Edits to an antibody Fv directed at Enterococcus ComGD

The target is the competence type IV pilus minor pilin ComGD from Enterococcus.

Target sequence: VLAFSAWKNELAVYQFFSQFEKRIYSTQKIAIVNQIQTGFYWNSEENQIIFHVPNPDKINWEVLDIPDEFTLKRHASITFAAGTGNESSLKAYQFYWEEKGQTITYQFQMGSGRYTKRIE

Starting Fv, with heavy and light chains each numbered sequentially: VH: QVHLVQSGSELKKPGASVKVSCKASGYTFTRKLFKWVRQAPGQGLEWMGWIRKDGRQTAYAQGFTGRFVFSLDTSVDTAFLEISSLKTEDTGIYYCATIFKVPKDGRGETGQLQEVWGRGTLVTVSS VL: QSVLTQPPSASGTPGQSVNISCSGSSSSGWIVNVYWYQQLPGTAPKLLIYRNDVRESGVPDRFSGSKSDTSASLAISGLRSEDEADYYCATEDVRLDVSLFGGGTKLTVL

The predicted pose of the binder on its target:
């Protein structure tokens, strides 16, 4: 029972990070291609990442639930500049996976909007 | 299926303290967020803040960062709101609410939200 | 400071439709994830709509939500006398990691 439950949690975790990374990329590309400011942030009450794209056609895509297995240790409002897609601040998202004792960090680099991912 | 049972009405004098309880039943308590909302007599709703994850994460709205303390006791599935140095303007109904999600159809990307409210606890502060 | 603005009152007759608006001045001027609550007299609030347009379980489909970048609307069709209540919109203030409520709209069914 516990092993089976842990396996289901691992699959949900991999799916979450896959979607998180895909949506970060898409949100940044929209800022470049459509010449509009975009971004994302943490909605603490629903424990979800909100990807803000000021285009009504994208409304239902904007929400990504964070699995209950995680504690969000670091968060920030990430903004991708219109046209360049650059983020001017050094910010991070850090997820703590309590059952595994692992920390997953997305470190955004100053001036690019790119990030590095570390799992510790 | 999930119920929140709040403690009964309180009548207090200015300067006293009060501790409101909010007991959850019908589900596993861990990993849940509890929210607190105040409604002064004849006024609208006012978010006070929230607590989750065995009390390790909290946030307090502006105006609630001093005398108001949220806590959790997961051993009895109960959230608490403690108000110290009570003032007459603290008079009102204090609601607790909890939010949790389940996968809607097993896909895992977006959960079906459930939000359950307690019936409220009237706290009256008068001299 | 973030503010959600609602009309203080609204009214309609049984069978009609009514819209209740909610507009925001969040730190970015965007409203992204809007909730709607109903509070019947003497009772706790009840969640009607979350994620802008998703009804919570058991909410009749005559309640619907919609959103633009800076505003949201709750539509109630086929008004019934039991719809007479206070209605609140809410959204998260991302700077504070908490929600804020609009001032509320008192709906009267004549």
């Amino acid at each position: 029972v516990l092993a089976f439950s842990a396996w289901k949690n691992e699959l949900a975790v991999y799916q979450f990070f896959s979607q998180f990374e895909k949506r970060i990329y898409s949100t940044q590309k929209i800022a470049i291609v459509n010449q509009i400011q975009t971004g994302f942030y943490w909605n603490s009450e629903e424990n979800q990442i909100i990807f803000h794209v000021p285009n009504p056609d994208k409304i239902n895509w904007e929400v990504l639930d964070i699995p209950d297995e995680f504690t969000l240790k670091r968060h920030a409002s990430i903004t991708f500049a219109a046209g360049t897609g650059n983020e001017s601040s050094l910010k991070a998202y850090q997820f703590y996976w309590e059952e595994k004792g692992q920390t997953i960090t997305y470190q955004f680099q100053m001036g690019s909007g790119r990030y590095t991912k570390r799992i510790e | 299926q999930v119920h929140l049972v709040q403690s009964g009405s309180e009548l207090k004098k200015p300067g006293a303290s009060v501790k409101v309880s909010c007991k959850a039943s019908g589900y596993t308590f861990t990993r849940k967020l509890f929210k607190w909302v105040r409604q002064a007599p004849g006024q609208g709703l006012e978010w006070m803040g929230w607590i989750r994850k065995d009390g390790r994460q909290t946030a307090y709205a502006q105006g609630f960062t001093g005398r108001f303390v949220f806590s959790l006791d997961t051993s009895v599935d109960t959230a608490f709101l403690e108000i110290s140095s009570l003032k007459t303007e603290d008079t009102g109904i204090y609601y607790c609410a909890t939010i949790f999600k389940v996968p809607k159809d097993g896909r895992g990307e977006t959960g079906q939200l459930q939000e359950v409210w307690g019936r409220g606890t009237l706290v009256t502060v008068s001299s | 400071q973030s503010v959600l603005t609602q009309p203080p009152s609204a009214s309609g007759t049984p069978g009609q439709s009514v819209n209740i608006s909610c507009s925001g001045s969040s730190s970015s001027g965007w409203i992204v994830n809007v909730y709607w609550y109903q509070q019947l007299p003497g009772t706790a609030p009840k969640l009607l709509i979350y994620r802008n347009d998703v009804r919570e379980s058991g909410v009749p489909d005559r309640f619907s939500g919609s959103k633009s970048d800076t505003s949201a609307s709750l539509a109630i069709s086929g008004l019934r006398s039991e719809d007479e209540a206070d209605y609140y919109c809410a959204t998260e203030d991302v700077r504070l990691d908490v929600s804020l409520f609009g001032g509320g709209t008192k709906l009267t069914v004549l």

Every structure and outcome here comes from computational prediction, and none from an assay.

(1) The first variant combines heavy Gly111Ser in CDR-H3 with light Ser99Thr in CDR-L3. The glycine has no lasting contact with the target, and the original serine hydrogen-bonds to target Glu45. Predicted binding is stronger than for the starting design, so this variant becomes the running best. Heavy Ser111 hydrogen-bonds to target Asp65 through both backbone and side chain, while light Thr99 keeps the bond to target Glu45. Elsewhere, heavy Lys53 gains a salt bridge to target Glu98, and light Val32 leaves target His52. Offering new donors to a carboxylate plausibly helps, although neither edit is tested alone.

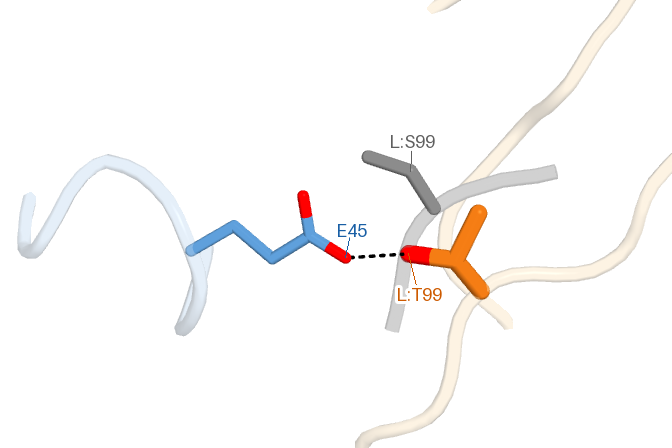
Light Ser99Thr beside target Glu45, with the old side chain in gray, the new one in orange and the target residue in blue. These views use one predicted model apiece and draw its polar contacts as dashes; a bond that most other predictions lack is treated as absent in the text.

(2) Heavy Lys53Arg in CDR-H2 is paired with heavy Glu109Gly in CDR-H3. The lysine hydrogen-bonds to target Thr71 and the backbone of target Asp68 and Phe70, and forms a salt bridge with target Glu98. The glutamate lies against target Gln19 and pairs with target Arg23. The variant scores about level with the running best and is not kept. The arginine preserves the hydrogen bonds, but both salt bridges disappear, as does the side-chain bond from heavy Ser111 to target Asp65. These links therefore seem dispensable here.

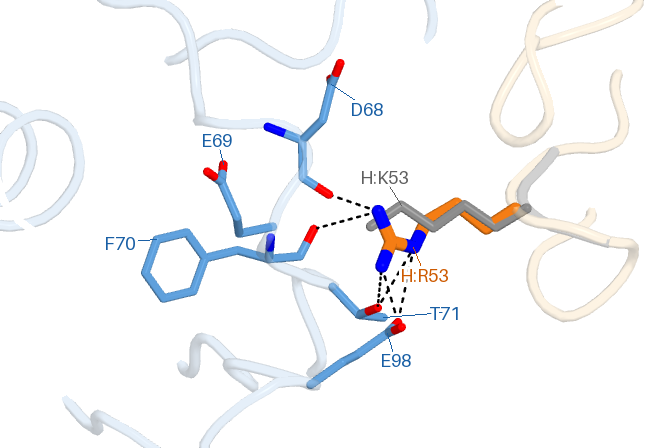
Heavy Lys53Arg with target Asp68, Glu69, Phe70, Thr71 and Glu98.

(3) Light Tyr50Asn changes a framework residue with no persistent target contact, and light Thr99Asn changes a hydrogen-bond partner of target Glu45. Predicted binding is far weaker, and the running best stands. The variant cannot be placed reliably on the target, so contacts offer no explanation. The tyrosine ring may support neighboring binding loops, or asparagine may fit poorly beside target Glu45.

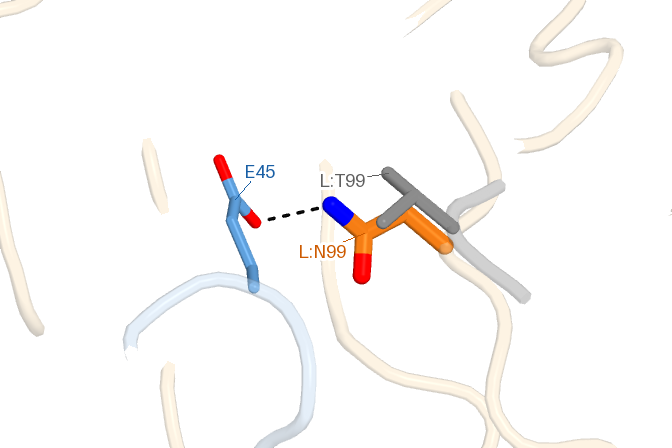
Light Thr99Asn with target Glu45.

(4) In CDR-L1, light Val32Gly replaces a valine resting on target Tyr41 and Trp61, and light Asn33Gln lengthens an amide side chain lying against target Ile50. The pair is expected to enhance affinity, and both edits are carried forward. Light Gly32 only grazes the two rings. Light Gln33 contacts target Ile50 and Trp61, hydrogen-bonds to target Asn43, and bonds through its backbone to target Tyr41. Light Ile31 and Glu92 also gain contact with that tyrosine, while light Trp30 leaves target His52. Glycine's flexibility and glutamine's reach may together seat the loop better on this aromatic patch.

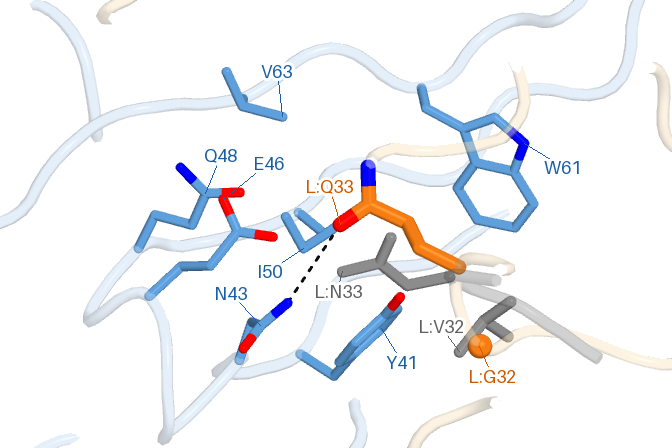
Light Asn33Gln and Val32Gly with target Tyr41, Asn43, Glu46, Gln48, Ile50, Trp61 and Val63.

(5) Heavy Trp50Arg and light Tyr35His alter CDR-H2 and CDR-L1. The tryptophan hydrogen-bonds to target Ser44 and lies against it and target Glu45. The tyrosine hydrogen-bonds to target Asn43 and Glu46 and rests on the latter. This variant scores below the running best and is dropped. Heavy Arg50 retains the contacts with target Ser44 but not Glu45, and light His35 makes no stable contact. Heavy Glu109 also loses its salt bridge, and heavy Ser111 a hydrogen bond. Histidine is probably too short to replace the tyrosine hydroxyl, though losing the broad indole surface could also matter.

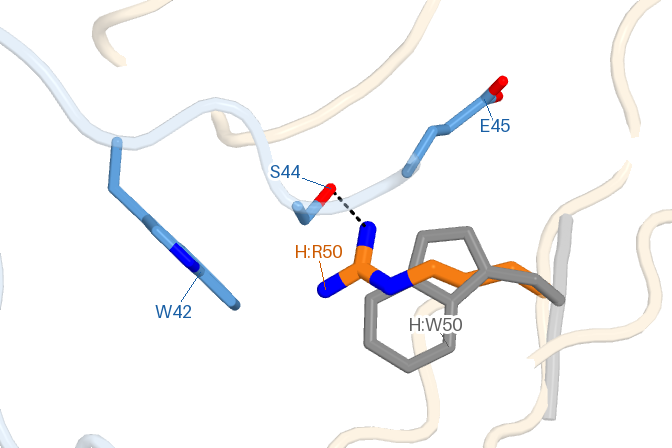
Heavy Trp50Arg with target Trp42, Ser44 and Glu45.

(6) Heavy Arg56Val and light Thr99Ile put hydrophobic side chains in place of a salt bridge to target Glu98 and a hydrogen bond to target Glu45, respectively. Predicted binding is essentially unchanged, and neither edit is retained. Heavy Val56 does not engage the target, while light Ile99 and heavy Lys35 now pack against target Glu45. Neither polar link appears essential, although the added packing may offset some loss.

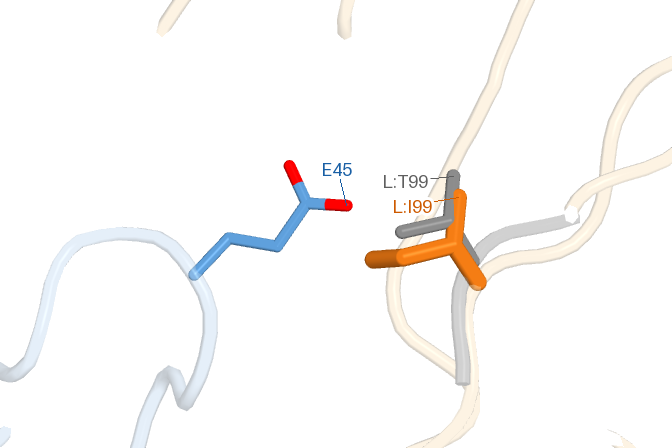
Light Thr99Ile with target Glu45.

(7) Heavy Arg52Ser in CDR-H2 accompanies the reversion heavy Ser111Gly. The arginine hydrogen-bonds to the backbone of target Ser44 and lies along target Asn47, while heavy Ser111 bonds to target Asp65. The combination is expected to reduce affinity greatly and is set aside. Neither new residue holds a target contact. Heavy Leu33 shifts from target Glu45 to Ser44, heavy Lys53 loses its bond to target Phe70, and heavy Glu109 parts from target Arg23. These scattered changes suggest a shifted pose, perhaps because the long arginine helps position its loop, but the reversion may share responsibility.

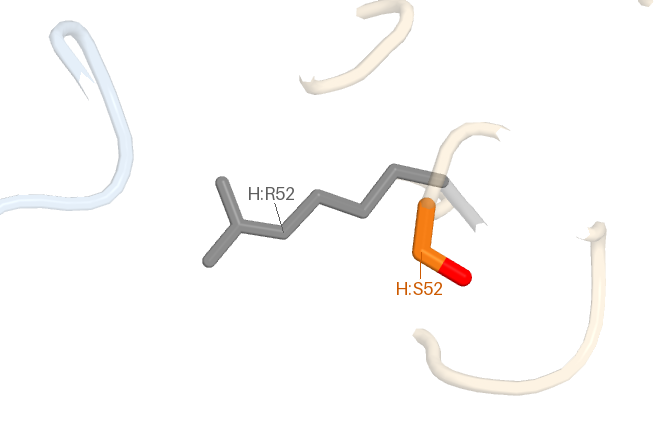
Heavy Arg52Ser, with the old binder laid onto the new pose and no target residue near enough to draw.

(8) Heavy Thr110Asn and Ser111Phe change adjacent CDR-H3 residues, the first touching target Val63 and the second bonding to target Asp65. No appreciable change in affinity is expected, and the running best stays. Both contacts vanish, along with the salt bridge from heavy Glu109 to target Arg23. This tolerance suggests that the serine's hydrogen bond is optional and that its loss alone does not explain variant 7.

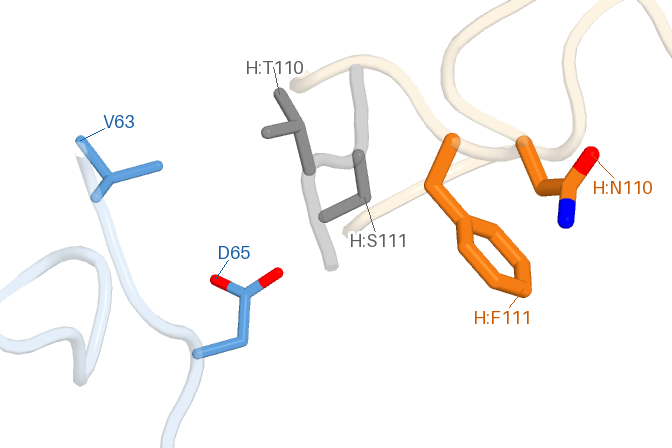
Heavy Ser111Phe and Thr110Asn with target Val63 and Asp65.

(9) Heavy Arg56Ser replaces the salt-bridge partner of target Glu98. Light Arg51Ile, in CDR-L2, replaces a residue that lies against target Glu46 and pairs with its charge. The variant scores far below the running best and is discarded. No dependable pose emerges from which to read new contacts. Because heavy Arg56 gives way to valine without evident cost in variant 6, lost charge pairing at target Glu46 is the likelier cause, though it is not isolated.

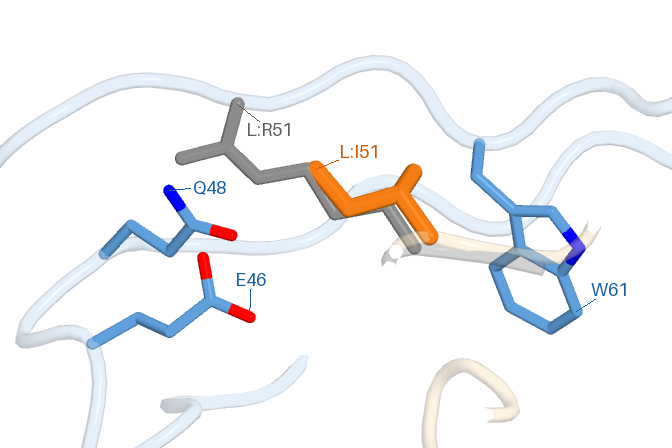
Light Arg51Ile, with the variant laid onto the earlier design's pose, beside target Glu46, Gln48 and Trp61.

(10) Heavy Lys101Arg in CDR-H3 comes with light Glu92Leu in CDR-L3. The lysine forms a salt bridge with target Asp65 and bonds to the backbone of target Glu46. The glutamate touches and hydrogen-bonds to target Tyr41 and Asn43. Predicted binding is stronger, making this the running best. Heavy Arg101 pairs with both target Asp65 and Asp68 and bonds to the backbone of target Glu46, Asn47 and Ile66. Its guanidinium group can donate in several directions, which likely suits this oxygen-rich site. Light Leu92 keeps only the packing against target Tyr41, to which the backbone of light Ile31 gains a hydrogen bond.

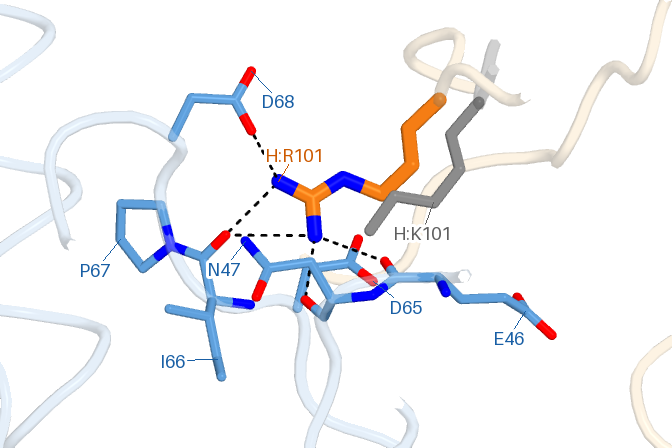
Heavy Lys101Arg with target Glu46, Asn47, Asp65, Ile66, Pro67 and Asp68.

(11) Heavy Phe34Tyr changes a CDR-H1 residue without a regular target contact, and light Trp30Gly changes a CDR-L1 residue that only brushes target Trp61. Together they are expected to reduce affinity, and neither is kept. The new residues do not engage the target. Although heavy Arg52 gains a bond to target Asn47, light Ile31 loses its contacts with target Tyr41 and His52. The tryptophan may therefore brace its loop, but an effect of the heavy edit cannot be excluded.

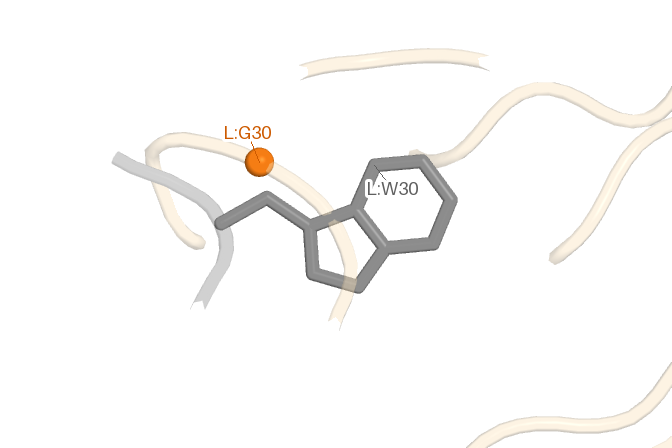
Light Trp30Gly, with no target residue near enough to draw.

(12) Heavy Ile99Met in CDR-H3 is combined with the reversion light Leu92Glu. The isoleucine rests against target Glu45 and the leucine against target Tyr41. Predicted binding is weaker, leaving the running best in place. Heavy Met99 reaches both target Glu45 and Glu46, and light Glu92 recovers its bonds to target Tyr41 and Asn43, so the contacts do not explain the decline. Burying a carboxylate near an acidic surface may be costly, as may exchanging a branched side chain for flexible methionine.

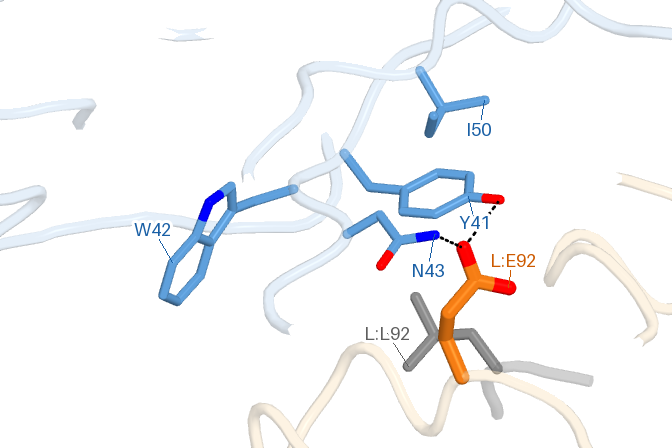
Light Leu92Glu with target Tyr41, Trp42, Asn43 and Ile50.

(13) Heavy Arg52Ile is paired with light Tyr50Val. The arginine bonds to the backbone of target Ser44 and contacts target Asn47, while the tyrosine scarcely reaches target Glu46. The variant scores below the running best and is not adopted. Heavy Ile52 merely skims target Trp42, and light Val50 remains marginal. Heavy Arg31 takes over the former arginine's contacts, but heavy Lys53 loses its bonds to the target backbone and heavy Arg56 its salt bridge. Together with variants 3 and 7, this suggests positioning roles for the replaced residues without separating their effects.

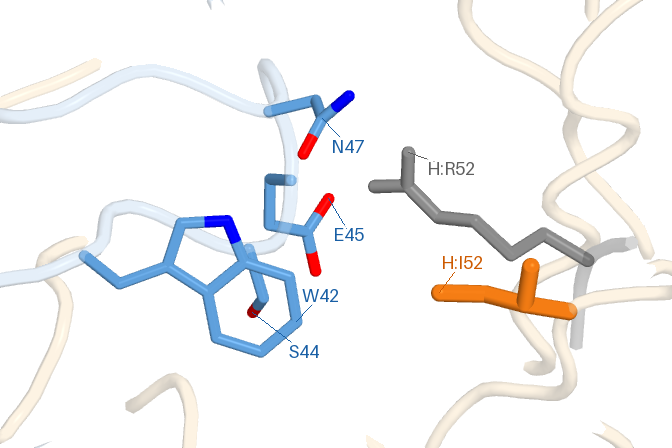
Heavy Arg52Ile with target Trp42, Ser44, Glu45 and Asn47.

(14) Heavy Asp54Lys and Asp105Lys reverse charges in CDR-H2 and CDR-H3, where neither aspartate has a sustained target contact. Predicted binding is about the same, and the edits are not carried forward. Heavy Lys54 touches target Glu69 and forms salt bridges with target Glu98 and Glu99, while heavy Lys105 stays unengaged. Meanwhile, heavy Arg56 loses target Glu98, and heavy Lys53 loses its bonds to target Asp68 and Phe70. The new charge seems to trade one set of interactions for another.

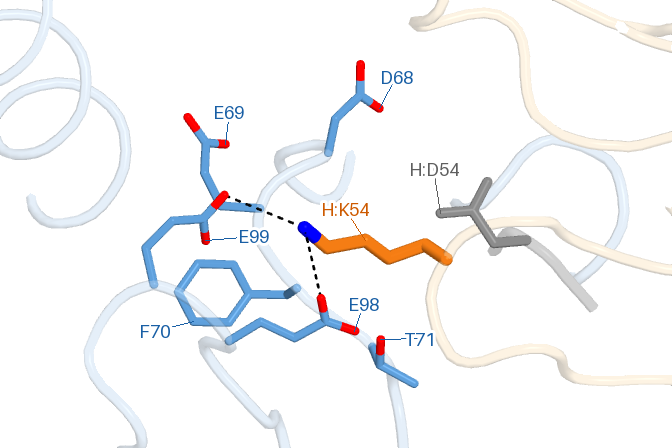
Heavy Asp54Lys, with the old binder laid onto the new pose, beside target Asp68, Glu69, Phe70, Thr71, Glu98 and Glu99.

Variant 10 is the best design overall, with far stronger predicted binding than the start and a confidently modelled interface. It carries heavy Lys101Arg and Gly111Ser, and light Val32Gly, Asn33Gln, Glu92Leu and Ser99Thr.

Final sequence: VH: QVHLVQSGSELKKPGASVKVSCKASGYTFTRKLFKWVRQAPGQGLEWMGWIRKDGRQTAYAQGFTGRFVFSLDTSVDTAFLEISSLKTEDTGIYYCATIFRVPKDGRGETSQLQEVWGRGTLVTVSS VL: QSVLTQPPSASGTPGQSVNISCSGSSSSGWIGQVYWYQQLPGTAPKLLIYRNDVRESGVPDRFSGSKSDTSASLAISGLRSEDEADYYCATLDVRLDVTLFGGGTKLTVL

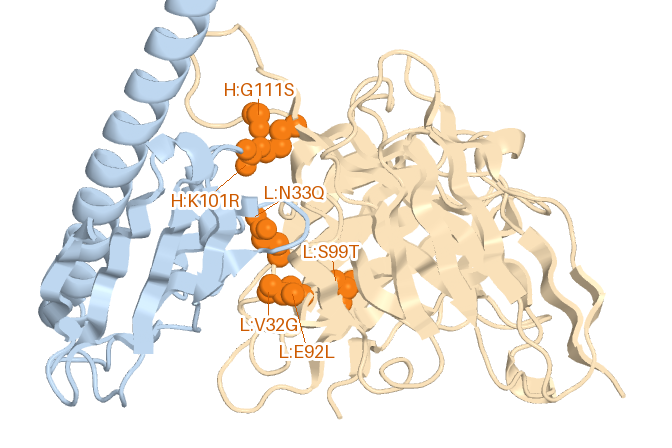
The whole final complex, with the target in pale blue, the binder in pale orange and side chains that differ from the start as orange spheres.

The predictions favor a binder that meets the target's acidic residues and exposed backbone with long cationic side chains and hydrogen-bond donors. Heavy Arg101 serves target Asp65 and Asp68, light Arg51 and Tyr35 hold target Glu46, heavy Lys35 pairs with target Glu45, and heavy Arg52 and Trp50 engage target Ser44. Around target Tyr41, Asn43 and Ile50, they favor uncharged residues: hydrophobic light Ile31 and Leu92, with small light Gly32 beside the long amide of light Gln33. Since every variant carries paired edits, these individual assignments remain inferences.

The predictions argue against shortening heavy Arg52 or light Arg51, and against restoring an acid at light position 92 alongside heavy Met99. They also urge caution in removing aromatics, even light Trp30 and Tyr50, which hardly reach the target. Heavy positions 56 and 109 to 111 tolerate some substitutions, light position 99 accepts threonine or isoleucine, and extra positive charge near target Glu98 and Glu99 brings no net predicted gain.